The target was an HNH endonuclease from Lacticaseibacillus, or possibly one domain of it. Its binding site combined helices and loops, with exposed hydrophobic side chains bordered by charged ones.

Target sequence: MNNRDRNHSFYLSRKWKYKREVIMKRYNYEDQEQRRYGRVVTATMIHHIYPLDTYPMLALESWNLLPLSQASHNRMHDRLSDEIVGPGIYWQQKRKKDFEKFFATKKIIPPTSKI

Starting minibinder, 77 residues: DEEEKLEKAKDILFEIARENLSNKKDRWAFYSYAFGILLAEGDYTEEEVKELGKKGVEYVRKVRESSGEEEEEEEEQ

Modelled complex:
Amino acid sequence: MNNRDRNHSFYLSRKWKYKREVIMKRYNYEDQEQRRYGRVVTATMIHHIYPLDTYPMLALESWNLLPLSQASHNRMHDRLSDEIVGPGIYWQQKRKKDFEKFFATKKIIPPTSKI
Amino acid sequence: DEEEKLEKAKDILFEIARENLSNKKDRWAFYSYAFGILLAEGDYTEEEVKELGKKGVEYVRKVRESSGEEEEEEEEQ
């Protein structure tokens, strides 16, 4: 089973669907990026601040999950490279202490691969 | 509960990686493989998680072998 198939299975899983609802309710189903600018926009998805492909161990960490509209989500990645850019980097910085704490607690050195 | 069970499964896999893989690249290949499967599974026992970890180490070593880093000729009987 390749990585794309595993990601697809994860998004269909009971554990993800439950966690998605918990996080959506916690944020009143509001796009958190638009909220930074005083706008109320309905969230339709959850963004992984630290991406699932690189950081599967963070897949269900609440601090890593960000309700967004599709438009805001599209702004988190460069279309061509799929690298985290712009507002995506802002959220990674905002959650950096949680990220560092997770890996310190697990006694793991996170990858140094560039953002 | 489900959260505690998942955290314990993660810790088992982290320890297997630390015990069996010495470099960072191999450990992250292991994490990508093993956690990807763990997250896709609906239910698992600790023994199944240990078996997944064992298979993950084998997978990483086989990938490394295929890349030619420590290529060995097929043994002939």

All structures and binding effects described here were predicted by computation, and none was measured.

Initially, binder helix 1 supplied Phe14 and several salt bridges, while helix 2 supplied Trp28, Tyr31, Phe35 and Leu39. All of these aromatic side chains met target Met57. Each mutant was built from and compared with the parent, meaning the best design up to that point. Mutations always refer to binder positions.

## Mutant 1

Mutation p.Tyr31Leu replaced a helix 2 ring lying against target Met57 and Ile108, and p.Arg64Phe changed a loop residue with no stable target contact. Evaluation of the pair suggested far poorer predicted binding, and the parent was kept. No reliable bound arrangement emerged, so contacts could not explain the loss or assign it to either mutation.

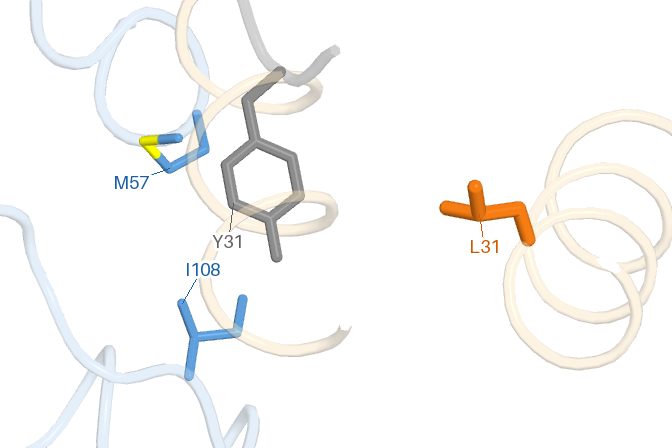
Mutation p.Tyr31Leu is overlaid on the parent's pose, with the old side chain gray, the new one orange, and target Met57 and Ile108 blue. These views use one predicted model apiece and draw its polar contacts as dashes; the discussion ignores those that don't recur across predictions.

## Mutant 2

Here p.Tyr31Leu again removed the ring beside target Met57 and Ile108, this time with p.Gly56Ala, outside the interface in helix 3. With both in place, binding was expected to stay about level with the parent, which was retained. Binder Leu31 kept target Ile108 but not Met57, and binder Lys10 lost its hydrogen bond to that methionine's backbone. New packing of binder Arg18 against target Lys107 and Ile108 may have compensated.

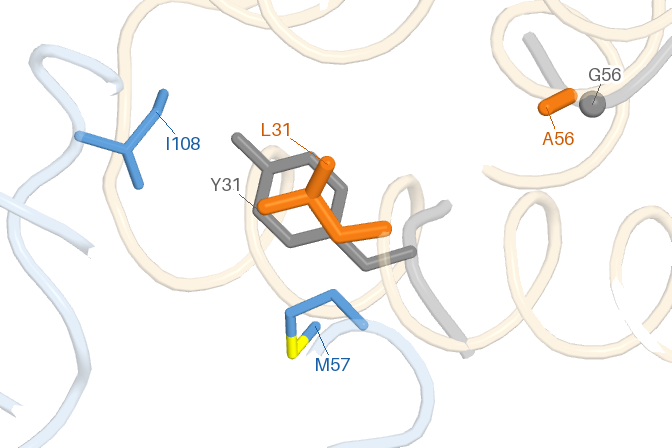
Mutations p.Tyr31Leu and p.Gly56Ala are shown with target Met57 and Ile108.

## Mutant 3

Mutation p.Glu2Met altered a residue without a lasting target contact, while p.Phe35Trp enlarged a ring resting on target Pro56 and Met57. Together they probably left the binder holding far less tightly, according to the prediction, and were discarded. The complex could not be modelled with confidence. Tryptophan may have been too bulky here, but its effect was not isolated.

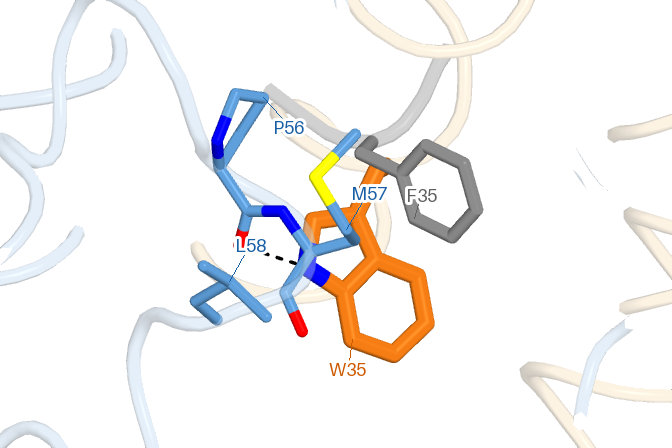
Mutation p.Phe35Trp is shown with target Pro56, Met57 and Leu58.

## Mutant 4

Mutation p.Tyr31Leu, at the contact with target Met57 and Ile108, was paired with p.Gly36Ser, where glycine grazed target Arg6 and Pro56. Predicted binding improved, and this mutant became the parent. Binder Leu31 retained target Ile108, and binder Ser36 added a faint contact with target Asn3. Binder Arg18 and Lys24 gained packing on target Lys107 and Ile109, respectively, although binder Lys10 lost its hydrogen bond. Comparison with mutant 2 hinted at a role for serine, which might steady helix 2 better than flexible glycine.

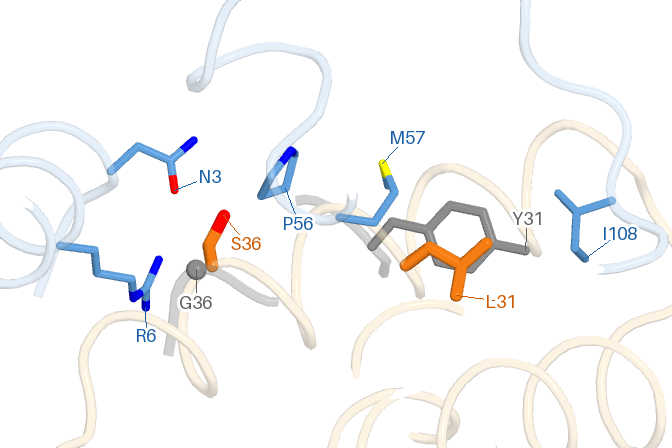
Mutations p.Tyr31Leu and p.Gly36Ser are shown with target Asn3, Arg6, Pro56, Met57 and Ile108.

## Mutant 5

The single mutation p.Leu6Tyr changed a helix 1 residue that only just reached target Leu60. The model indicated a much stronger interface, and the mutation was carried forward. Binder Tyr6 now packed against target Leu60, and binder Lys10 gained contact with target Phe102. The longer aromatic side chain probably covered hydrophobic surface that leucine had left exposed.

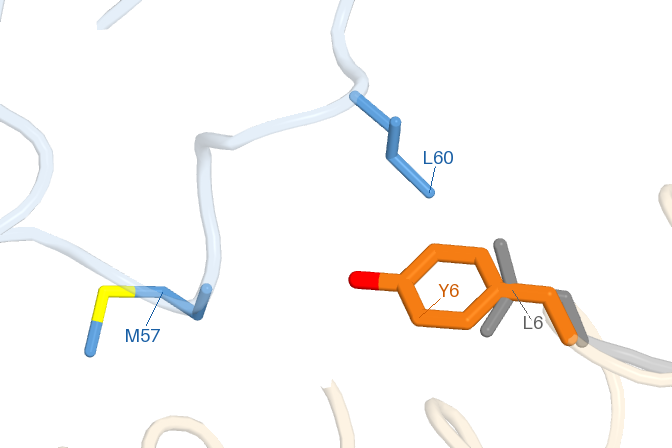
Mutation p.Leu6Tyr is shown with target Met57 and Leu60.

## Mutant 6

This mutant combined p.Asp11Pro, p.Arg18Leu and p.Leu31Glu. Binder Asp11 had formed a salt bridge with target Lys106, binder Arg18 had bonded to that lysine's backbone and lain along target Lys107 and Ile108, and binder Leu31 had met target Ile108. Binding was predicted to be far weaker than the parent's, and the mutant was dropped without a dependable pose. Proline in a helix, lost polar bonds and a charge facing hydrophobic surface were all plausible causes.

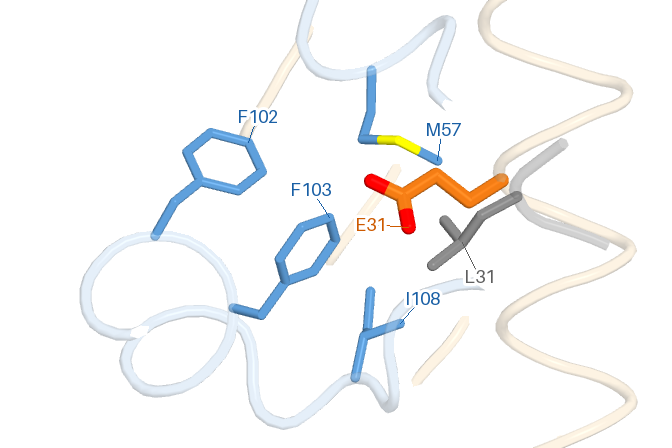
Mutation p.Leu31Glu is shown with target Met57, Phe102, Phe103 and Ile108.

## Mutant 7

Mutation p.Glu2Asp shortened an acid now paired with target Arg14, and p.Phe14Gln replaced the ring nestled among target Met57, Phe102, Lys106 and Ile108. Computed assessment suggested much poorer binding, so neither was kept. The salt bridge survived, but the binder shifted, and its Gln14 offered only a hydrogen bond to the backbone of target Phe102. Binder Arg18 also lost its bond to target Lys106. Loss of aromatic packing seemed the likelier cause.

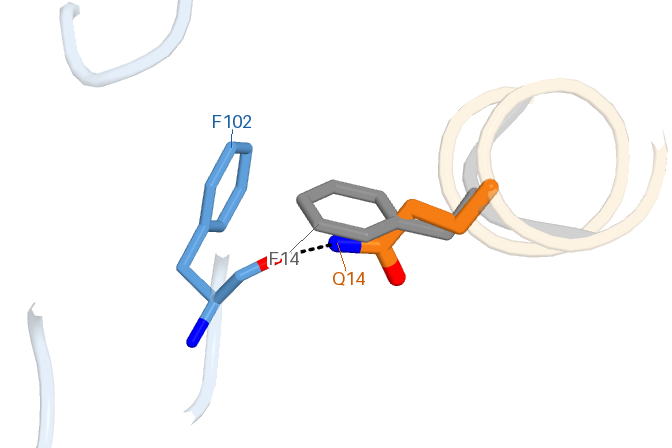
Mutation p.Phe14Gln is shown with target Phe102, the parent being overlaid on the new pose.

## Mutant 8

Mutations p.Lys10Trp, p.Arg27Asn and p.Leu38Phe came together. Binder Lys10 had paired with target Glu61 and touched target Phe102 and Lys106, binder Arg27 had rested on target Ile108, and binder Leu38 had no regular target partner. Once all three were included, binding was expected to fall sharply, and the parent stood. No trustworthy placement was obtained, leaving the cause unresolved.

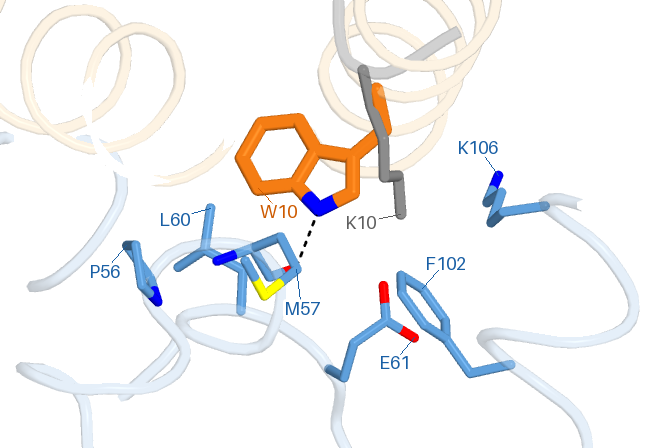
Mutation p.Lys10Trp is shown with target Met57, Leu60, Glu61, Phe102 and Lys106.

## Mutant 9

Mutation p.Lys10Glu reversed the charge beside target Glu61, Phe102 and Lys106, while p.Gln77Tyr changed the noncontacting last residue. The pair probably left modelled binding about as tight as before and was not adopted. Binder Glu10 sat near the like charge of target Glu61 but formed a salt bridge with target Lys106, and binder Glu7 no longer lay close to target Glu61. These electrostatic changes may have roughly cancelled.

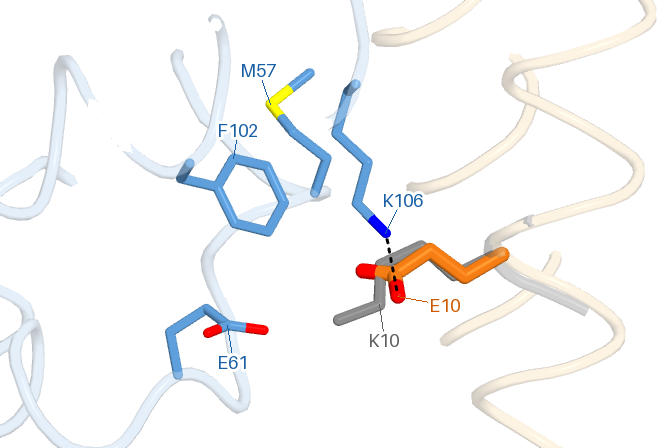
Mutation p.Lys10Glu is shown with target Met57, Glu61, Phe102 and Lys106.

## Mutant 10

Mutation p.Lys10Tyr alone replaced the lysine that bridged to target Glu61 and leaned on target Phe102 and Lys106. Predicted binding worsened, and lysine was retained. Binder Tyr10 merely brushed target Met57 and Leu60, and gains elsewhere, including contacts with target Asn3 and Lys15, did not compensate. Lying between opposite target charges, this position appeared to suit a charged side chain.

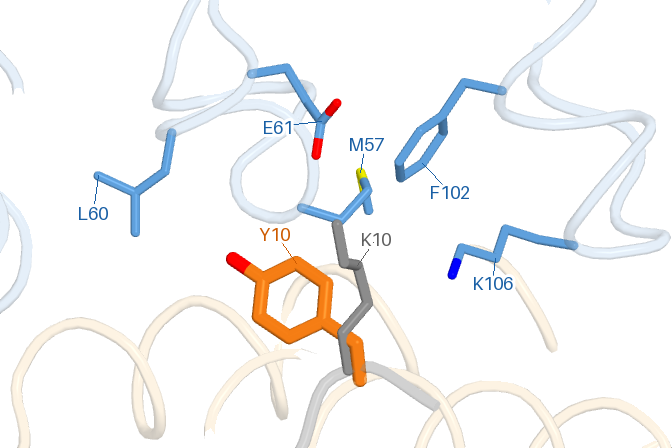
Mutation p.Lys10Tyr is shown with target Met57, Leu60, Glu61, Phe102 and Lys106.

## Mutant 11

Mutations p.Glu2Asp, p.Leu31Met and p.Ile37Thr changed residues contacting target Arg14, Ile108 and Arg6, respectively. The model reported a greatly weakened interface, and the set was rejected. Binder Asp2 preserved the salt bridge, but binder Met31 and Thr37 made only glancing contacts. Looser packing at two points along helix 2 may have accounted for the decline.

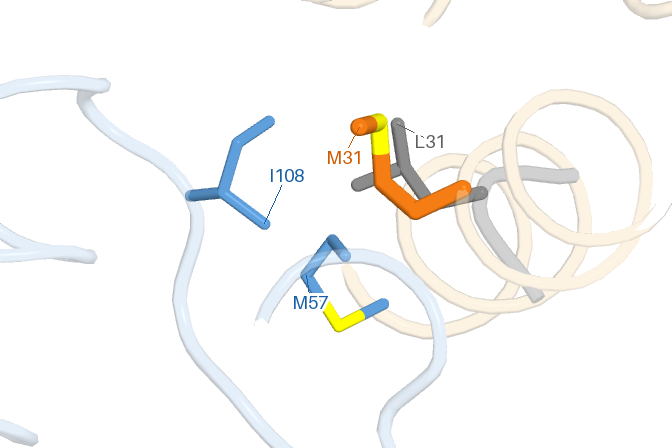
Mutation p.Leu31Met is shown with target Met57 and Ile108.

## Mutant 12

This mutant carried p.Lys24Val, p.Leu31Val and p.Leu39Phe. Binder Lys24 had lain against target Ile109, binder Leu31 against target Ile108, and binder Leu39 against target Phe10, Pro56 and Ala59. Much weaker binding was predicted, and the parent remained. Binder Val24 scarcely reached its partner, binder Val31 switched to target Met57, and binder Phe39 added target Leu60. The shorter valines may have loosened the hold on the target's Ile108–Ile109 loop, although the mutations were not separated.

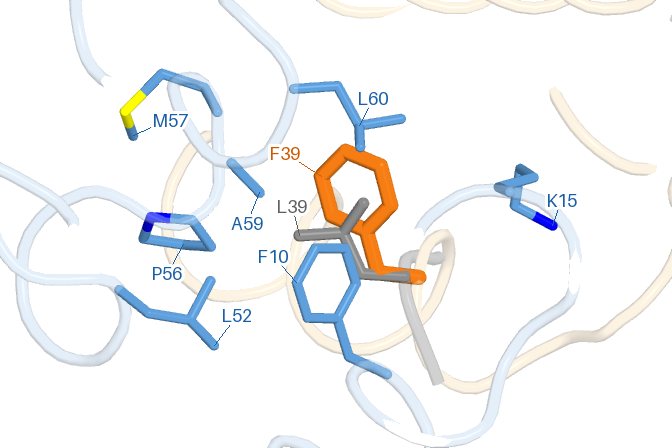
Mutation p.Leu39Phe is shown with target Phe10, Pro56, Ala59 and Leu60.

## Mutant 13

Mutation p.Glu7Asp shortened an acid near target Glu61, p.Leu31Thr altered the contact with target Ile108, and p.Gln77Asn changed the free terminal residue. Evaluation pointed to far poorer predicted binding, and none was retained. Binder Asp7 still faced a like charge, while binder Thr31 only skimmed target Met57 and Ile108. A small polar residue plausibly suited that surface poorly, and a new salt bridge from binder Glu3 to target Lys19 did not rescue the mutant.

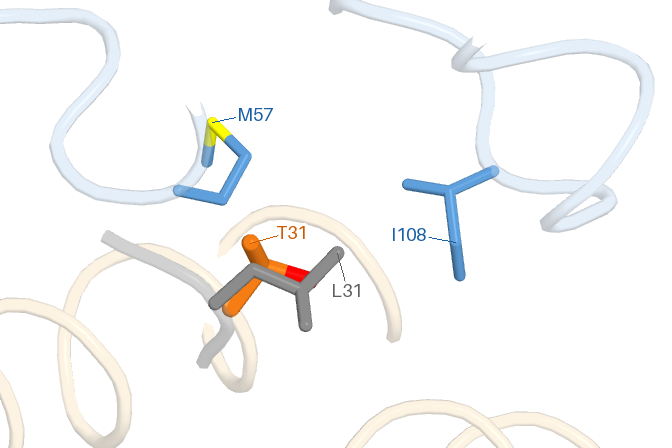
Mutation p.Leu31Thr is shown with target Met57 and Ile108.

## Mutant 14

Mutations p.Tyr6Met, p.Trp28Tyr and p.Ser36Tyr were combined. Binder Tyr6 had covered target Leu60, binder Trp28 had spanned target Tyr55, Met57, Phe103, Pro110 and Pro111, and binder Ser36 had lightly touched target Asn3, Arg6 and Pro56. With these changes, binding was expected to decrease greatly, and the parent was kept.

Binder Met6 met target Lys15 instead, and binder Tyr28 reached only target Thr54 and Pro111. Binder Tyr36 gained packing and hydrogen bonds around target Asn7, Leu52 and Asp53, apparently too little to replace the lost hydrophobic contacts.

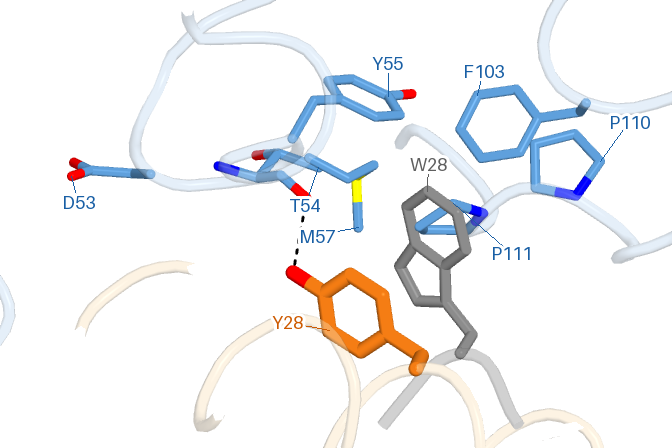
Mutation p.Trp28Tyr is shown with target Thr54, Tyr55, Met57, Phe103, Pro110 and Pro111.

## Mutant 15

Mutation p.Glu7Thr removed a negative charge close to target Glu61. It probably left predicted binding about as tight as the parent's and was not carried forward. Binder Thr7 made no persistent target contact. The original repulsion may have cost little, perhaps because solvent screened it.

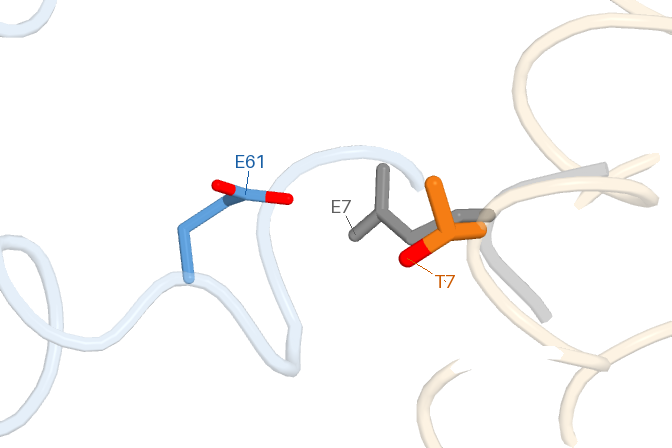
Mutation p.Glu7Thr is shown with target Glu61.

## Mutant 16

Mutation p.Arg27Gln shortened and neutralized a helix 2 residue lying against target Ile108. Predicted binding worsened greatly, and arginine stayed. No confident complex was available to reveal the mechanism, but this single change implied that arginine's reach or charge mattered more than its modest contact suggested.

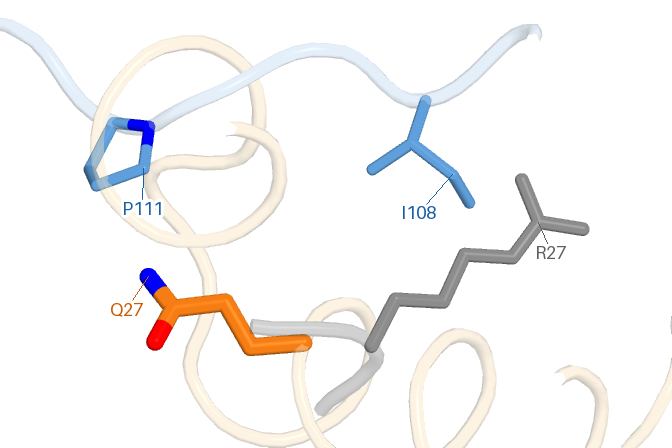
Mutation p.Arg27Gln is overlaid on the parent's pose beside target Ile108 and Pro111.

## Mutant 17

Mutations p.Lys10Arg and p.Asp11Pro changed the salt-bridge partners of target Glu61 and Lys106, while p.Ala17Leu enlarged a residue grazing target Ile108. The model indicated a weaker interface, and the set was discarded. Binder Arg10 kept its bridge but approached the positive target Lys106, binder Pro11 made no stable contact, and binder Phe14 lost target Met57. These costs, perhaps with helix distortion by proline, may have outweighed the new packing of binder Leu17 on target Ile108.

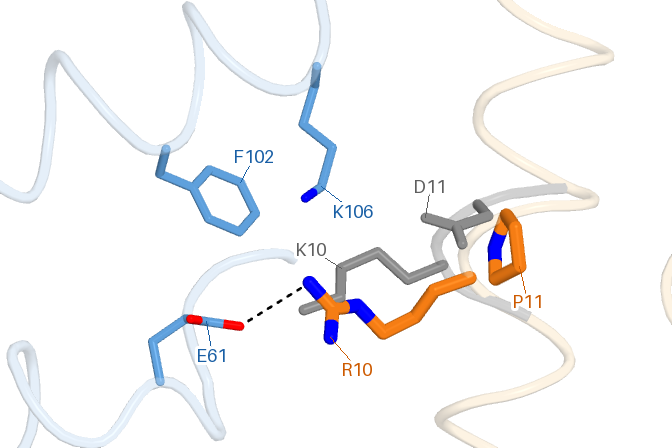
Mutations p.Lys10Arg and p.Asp11Pro are shown with target Glu61, Phe102 and Lys106.

## Mutant 18

Mutation p.Ser32Lys lengthened a helix 2 residue in slight contact with target Thr54, Pro56 and Met57, while p.Glu46Leu and p.Arg64Phe lay outside the interface. The mutant was predicted to bind more strongly and became the parent. Binder Lys32 packed against target Thr54 and Pro56, plausibly through its long aliphatic stem, although binder Lys10 lost target Phe102. Binder Leu46 and Phe64 remained off the interface, but indirect contributions from them could not be excluded.

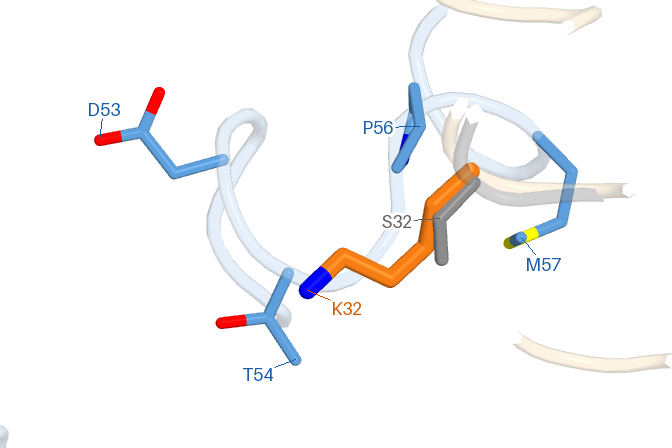
Mutation p.Ser32Lys is shown with target Asp53, Thr54, Pro56 and Met57.

## Mutant 19

Mutation p.Ala17Ile enlarged the residue just reaching target Ile108, p.Phe35Tyr added a hydroxyl to the ring on target Pro56 and Met57, and p.Ile37Val trimmed the side chain on target Arg6. Computed assessment suggested much poorer binding, and the parent was retained. All three positions kept their partners, but binder Arg18 and Leu31 lost target Ile108, and binder Lys32 lost target Thr54. Binder Ile17, now pressed against target Ile108, may have displaced its neighbors, though no single cause was established.

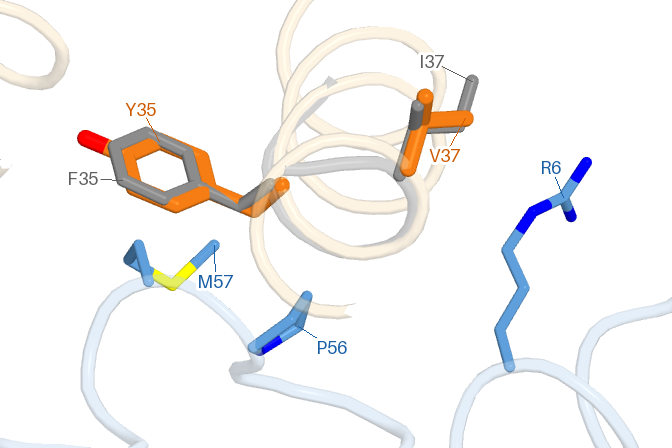
Mutations p.Phe35Tyr and p.Ile37Val are shown with target Arg6, Pro56 and Met57.

## Final design and target preferences

Mutant 18 was the best design overall, with a confidently modelled interface and far better predicted binding than the start. It carried p.Leu6Tyr, p.Tyr31Leu, p.Ser32Lys, p.Gly36Ser, p.Glu46Leu and p.Arg64Phe. These included both mutations of mutant 1, whose poor result therefore appeared to depend on the surrounding sequence.

Final sequence: DEEEKYEKAKDILFEIARENLSNKKDRWAFLKYAFSILLAEGDYTLEEVKELGKKGVEYVRKVFESSGEEEEEEEEQ

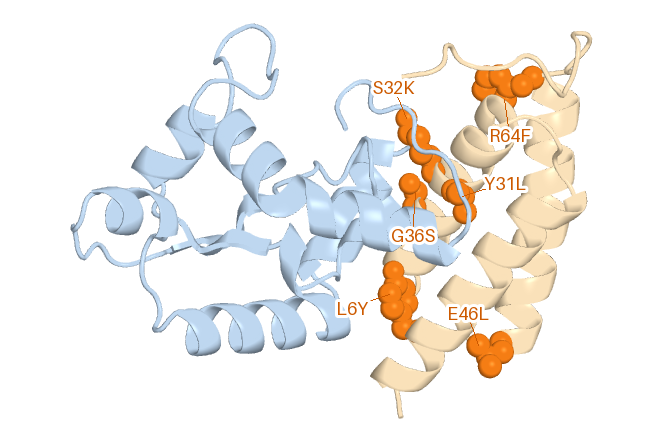
The final complex is shown with the target pale blue, the binder pale orange, and side chains differing from the start as orange spheres.

The predictions favored two helices covering the hydrophobic surface around target Pro56, Met57 and Ile108. Binder Phe14, Trp28 and Phe35 formed the aromatic center, extended by Ile37 and Leu39 toward the target's N-terminal helix. Tyrosine at binder position 6, against target Leu60, gave the clearest isolated gain. Along the target's C-terminal loop, the favored binder residues were the long Arg18, Lys24 and Arg27, together with Leu31, although only Arg27 was tested alone. Binder Lys32 and Ser36 each arrived in a favorable combination.

At the charged rim, the predictions favored a residue at binder position 10 able to form a salt bridge, with binder Asp11 facing target Lys106, while position 7 tolerated losing its charge. They argued directly against tyrosine at binder position 10 and glutamine at 27. Less directly, because the evidence came from combined mutations, they disfavored proline in helix 1, replacement of the central aromatic residues, and shorter or polar substitutes for binder Leu31. Added contacts generally failed to improve predicted binding when the central packing was disturbed.